User: The target is a bacterial protein containing a polymerase beta nucleotidyltransferase domain.

Target sequence: MGDGRAEDVRREGVLERVRRLVLSELEPWPVRVWLFGSWARGRQRRSSDIDVAVWPVRPLPADVLPKLRERLEESDVPYRVDVVDLSAVDPVFRSVVEREGILWKDGADG

Starting minibinder, 65 residues: GDEELLQLYLRFFEAHKPQLRAMSARFAHEHPTLGLSQEEQAERKAAFGRAFKAMFDRYAERQAQ

The predicted pose of the binder on its target:
Amino acid sequence: MGDGRAEDVRREGVLERVRRLVLSELEPWPVRVWLFGSWARGRQRRSSDIDVAVWPVRPLPADVLPKLRERLEESDVPYRVDVVDLSAVDPVFRSVVEREGILWKDGADG
Amino acid sequence: GDEELLQLYLRFFEAHKPQLRAMSARFAHEHPTLGLSQEEQAERKAAFGRAFKAMFDRYAERQAQ
């Protein structure tokens, strides 16, 4: 039987792979990036999406986030990864992410 | 206050992830990004933002009842 420690190691491996893919794709851009949602709180279920939020300090070219989503879809990560563009949603939601999320990239101007 | 609003948004997001995902996919399918000017991109983001807000407002209204 698997135990909690084995699942924790697997969780950490999945998150590290997602983090590397996201940061590799977004490295040249002035963006702040967080993990948020149930995975950030350690409360993920087997069906839980991995939620990643992006705050672009300056407008990104239109294809940057679509390409990131495509790379995540094509990867061997066995979970769906949602990429949320915080500049496209209500500013209050950005505050939620800043409060509850785990910062992965601090390239923000501000 | 502000804390109550933040928690309401968090609950909204958690409750509507599939619907938000479907909306985002439909937006991308219906509004291809190839060749968009900065102005066109801003308009598309604003449209998505309005849809997001409308969903939140309906959710918030239901919670108040």

What is the site like?

Advisor: The target offers a hydrophobic patch formed by Phe36, Val84, Val92, Phe93 and Val96. Around it lie acidic residues, including Asp49, Asp51, Asp82 and Asp90, and basic ones such as Arg99. The binder meets this surface with two helices. All structures and outcomes here are computed rather than measured, with each effect drawn from a comparison of predicted interfaces.

User: What does Leu6Ala + Ala28Glu + Pro32Leu do to the binder?

Advisor: All three sit in helix 1. Leu6 rests against target Ser95 and Val96, while Ala28 and Pro32 have no steady partner. The variant is predicted to bind far better and becomes the baseline.

Ala6 still touches target Val96, Glu28 forms a salt bridge with target Arg69, and Leu32 covers target Ala62, Asp63 and Pro66, although binder Gln41 leaves target Ala62. The extended interface probably helps, but no single mutation can take the credit.

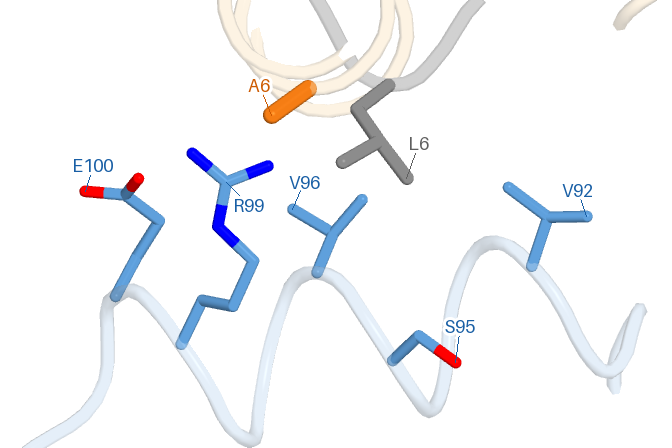
Leu6Ala near target Ser95 and Val96, with the old side chain gray, the new one orange and target residues blue. Here and below, any dashes link polar atoms that lie close in one sampled model; only those that persist from model to model count as bonds in the text.

User: What about Ala6Tyr on that baseline?

Advisor: Ala6 touches target Val96. Predicted binding is essentially unchanged, so alanine stays. Tyrosine also reaches target Ser95 and Arg99, which suggests there is room for a ring but little to gain from one.

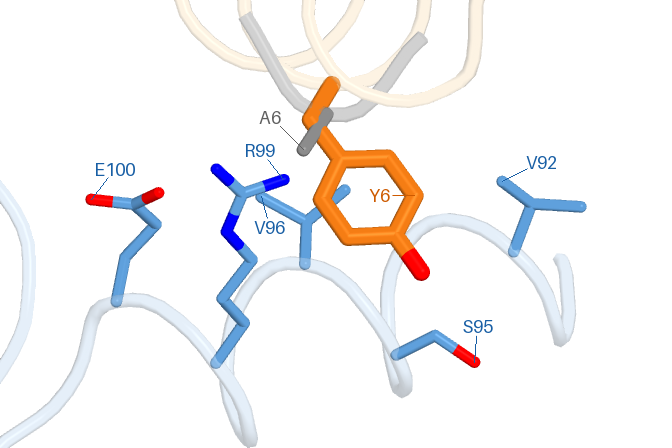
Ala6Tyr beside target Ser95, Val96 and Arg99.

User: And Phe13Leu?

Advisor: Phe13, in helix 1, sits among target Phe36, Asp51, Val84 and Phe93. The predicted effect is strongly negative. Leucine retains only target Phe36 and Phe93. Though hydrophobic, it probably cannot fill this space as the broad aromatic ring does.

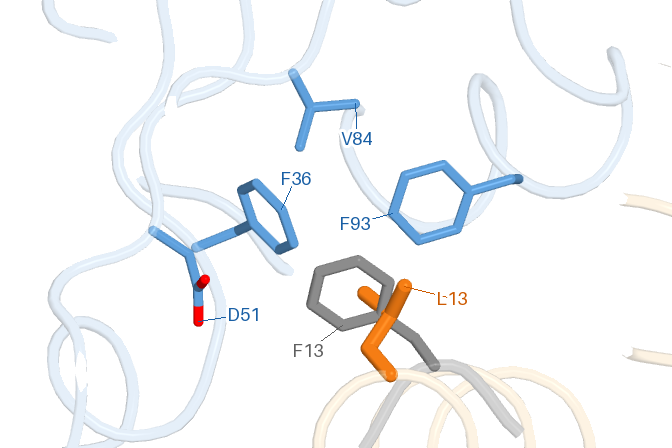
Phe13Leu among target Phe36, Asp51, Val84 and Phe93.

User: How does Glu28Gln fare?

Advisor: Glu28 pairs with target Arg69. The variant is predicted to bind about as well as the baseline, which keeps glutamate. Glutamine hydrogen-bonds to that arginine and touches target Pro66, while binder His31 meets target Ala62. A neutral polar partner apparently serves as well as a charged one.

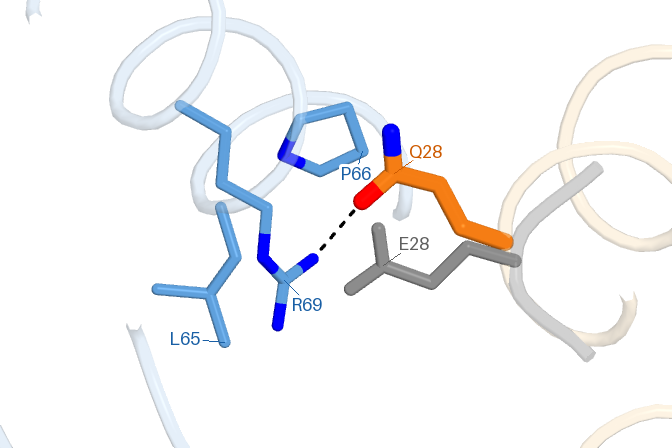
Glu28Gln with target Leu65, Pro66 and Arg69.

User: What happens with Tyr9Met + Leu32Asn + Lys53Asp?

Advisor: Tyr9, in helix 1, hydrogen-bonds to target Asp90 and lies against target Val92, Phe93 and Val96. Leu32 covers target Ala62, Asp63 and Pro66, and Lys53, in helix 2, touches target Asp90. Predicted binding is greatly reduced.

The binder has no reliable placement, so its new contacts are unknown. Losing the tyrosine, making position 32 polar and putting an acid beside target Asp90 could each contribute.

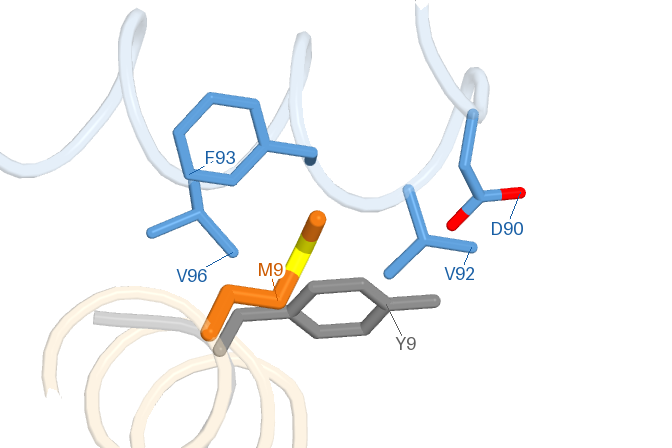
Tyr9Met, with the variant overlaid on the baseline's pose, near target Asp90, Val92, Phe93 and Val96.

User: What does Phe52Ala do?

Advisor: Phe52, in helix 2, presses against target Val89, Asp90 and Phe93. The mutation is predicted to diminish binding sharply. Alanine makes no lasting contact, probably leaving a gap. Elsewhere, binder His31 and Gln38 pick up target Ala62 and Pro59 respectively, without making up the loss.

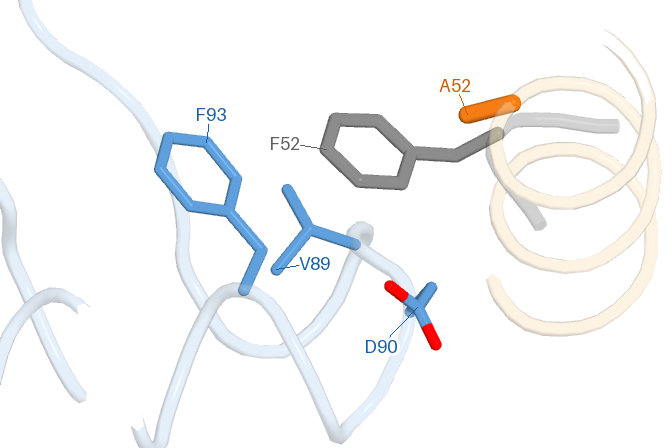
Phe52Ala beside target Val89, Asp90 and Phe93.

User: How about Tyr9Trp + Phe13Val + Lys53His?

Advisor: Tyr9 and Phe13 cover the target's hydrophobic patch, and Tyr9 and Lys53 both meet target Asp90. This variant is predicted to bind far worse.

Trp9 keeps tyrosine's neighbours but loses its hydrogen bond, Val13 reaches only target Phe93, and His53 gains a hydrogen bond to target Asp90. Shrinking position 13 is a plausible cause, given Phe13Leu, though the other mutations may share the blame.

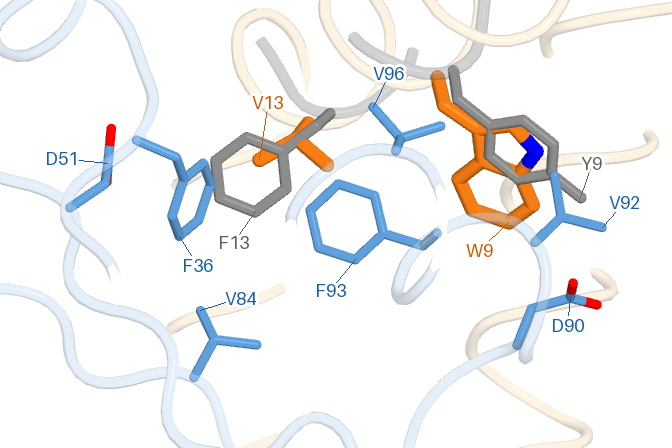
Tyr9Trp + Phe13Val near target Phe36, Val84, Asp90 and Phe93.

User: And Leu5Glu?

Advisor: Leu5, early in helix 1, only grazes target Val92. The predicted effect is neutral, and leucine stays. Glutamate grazes the same valine, while binder Lys17 gains contact with target Asp82. Position 5 seems too peripheral for this swap to matter.

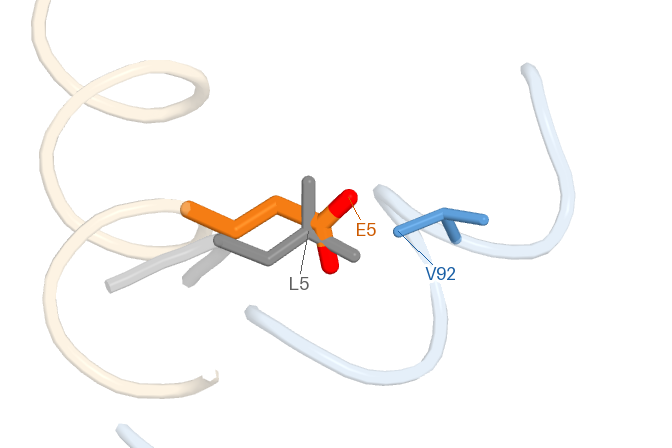
Leu5Glu beside target Val92.

User: What about Lys53Tyr?

Advisor: Lys53 lies against target Asp90. Predicted binding is heavily reduced. The complex cannot be modelled with confidence, so contacts offer no explanation. A flexible, positive side chain may suit that acidic neighbour better than a bulky ring.

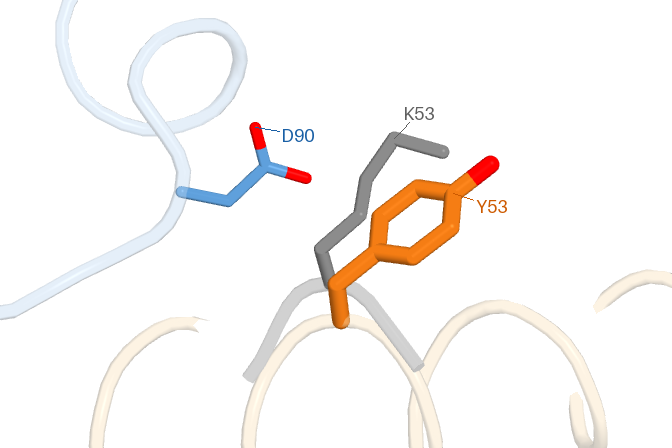
Lys53Tyr beside target Asp90.

User: How does Tyr9Ile compare with the baseline?

Advisor: Tyr9 combines hydrophobic packing with a hydrogen bond to target Asp90. The variant is predicted to bind much worse.

Isoleucine still meets target Val92, Phe93 and Val96, but misses target Asp90. Binder Phe52 also loses that aspartate, and binder Lys45 loses its salt bridge to target Asp85. Tyrosine's reach and hydroxyl may therefore help seat both helices.

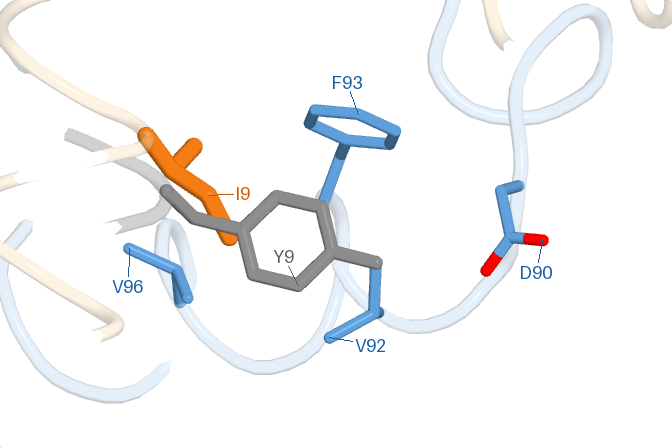
Tyr9Ile with target Asp90, Val92, Phe93 and Val96.

User: What is the effect of Leu10Ser?

Advisor: Leu10, in helix 1, leans on target Val96. The predicted effect is negative. Serine only skims target Val96 and Glu100, and is probably too short and polar to cover the valine.

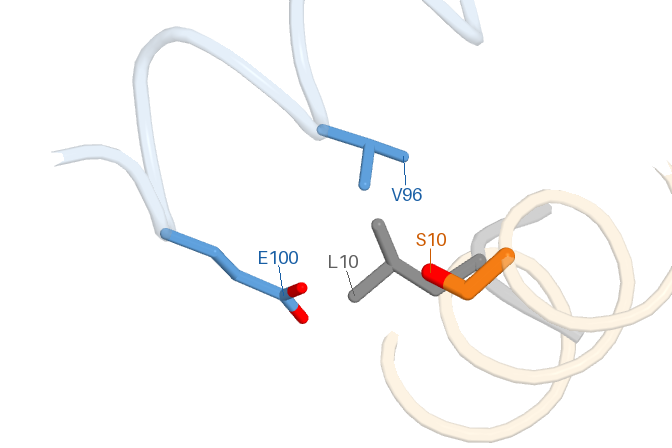
Leu10Ser near target Val96 and Glu100.

User: And Leu5Met + Tyr9Ile + Phe13Ala?

Advisor: Leu5 brushes target Val92, while Tyr9 and Phe13 span the target's hydrophobic patch. Together the mutations are predicted to diminish binding greatly. No dependable bound arrangement emerges. Removing both rings is the likely cause, since replacing either alone is already costly.

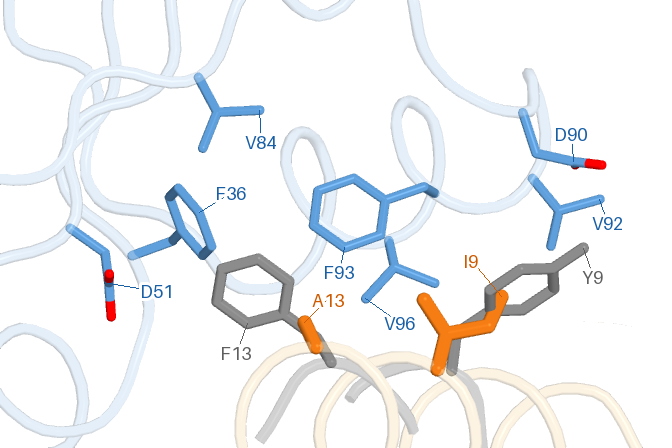
Tyr9Ile + Phe13Ala near target Phe36, Val84, Asp90 and Phe93.

User: What does Ala6Gln do?

Advisor: Ala6 sits against target Val96. The variant is predicted to bind worse. Glutamine keeps that contact and adds a hydrogen bond to target Arg99, so the contacts do not explain the decline. Nor does size alone, because tyrosine is tolerated here.

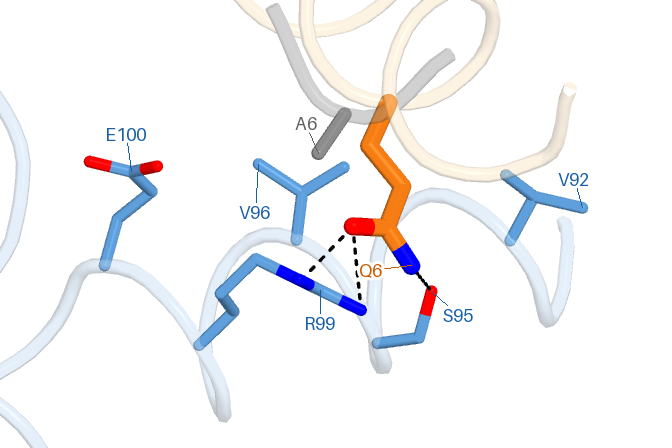
Ala6Gln beside target Ser95, Val96 and Arg99.

User: How about Phe48Asn?

Advisor: Phe48, in helix 2, rests on target Ala88. Predicted binding is improved, and this variant becomes the baseline. Asparagine hardly touches that alanine, so the contacts give no clear reason. Perhaps a smaller, polar residue fits more easily beside this target loop.

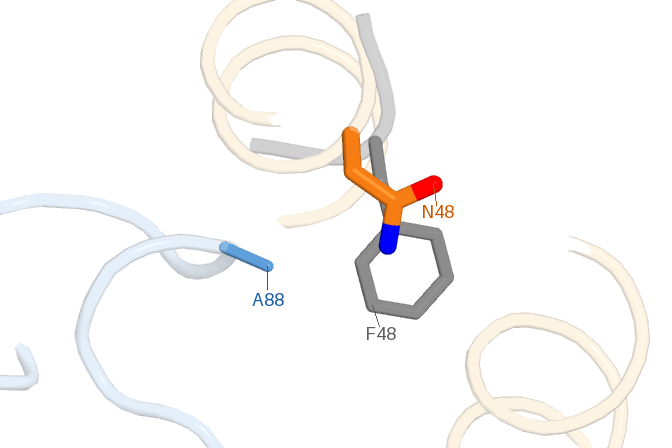
Phe48Asn beside target Ala88.

User: What happens with Asp2Pro?

Advisor: Asp2, at the start of helix 1, has only glancing contact with target Arg99. Predicted binding is about unchanged, so aspartate stays. Proline's contact is similarly faint, and a helix's first turn generally accommodates its constrained backbone.

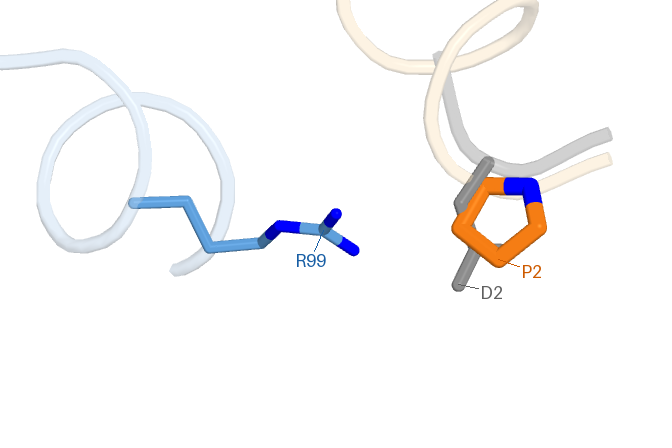
Asp2Pro near target Arg99.

User: And Phe27Leu?

Advisor: Phe27, in helix 1, has no consistent contact with the target. The mutation is predicted to boost binding and joins the baseline. Leucine just brushes target Ala88, but binder Gly49 gains a backbone-to-backbone hydrogen bond with that residue. The benefit may be indirect, with less bulk letting helix 2 settle against the loop.

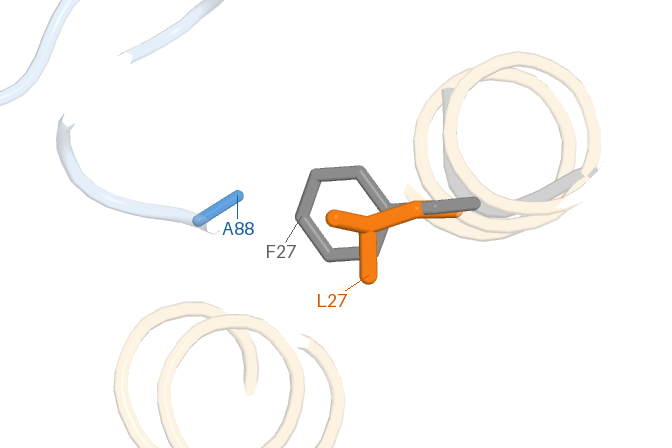
Phe27Leu near target Ala88.

User: Which design ranks best overall?

Advisor: The one carrying Leu6Ala + Phe27Leu + Ala28Glu + Pro32Leu + Phe48Asn. It has a confidently modelled interface and is predicted to bind far better than the start.

Its sequence: GDEELAQLYLRFFEAHKPQLRAMSARLEHEHLTLGLSQEEQAERKAANGRAFKAMFDRYAERQAQ

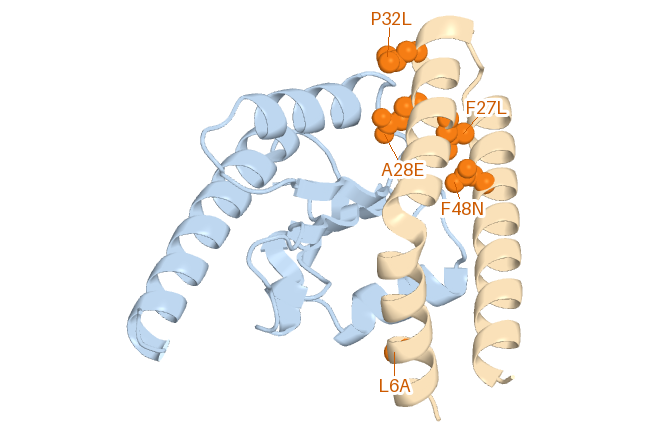
The final complex, with the target pale blue, the binder pale orange and side chains that differ from the start as orange spheres.

User: What does this target want from a binder?

Advisor: The predictions favor an aromatic core around target Phe93, made of binder Tyr9, Phe13 and Phe52, with the tyrosine hydrogen-bonded to target Asp90. Beside it, they favor hydrophobic Leu10 on target Val96 and Lys53 next to target Asp90.

Farther along the binder, they favor Leu32 with a polar partner for target Arg69 at position 28, although that gain comes jointly with Ala6. Near target Ala88, binder Leu27 and Asn48 are preferred to phenylalanines, and in the final design Asn48 and Gly49 both hydrogen-bond to that alanine's backbone. Binder Lys17, Arg21 and Lys45 form salt bridges with target aspartates, though no variant tests them.

Binder positions 2 and 5 appear tolerant. The changes to avoid, by these predictions, are smaller side chains in place of the core rings, serine at 10, tyrosine at 53 and glutamine at 6.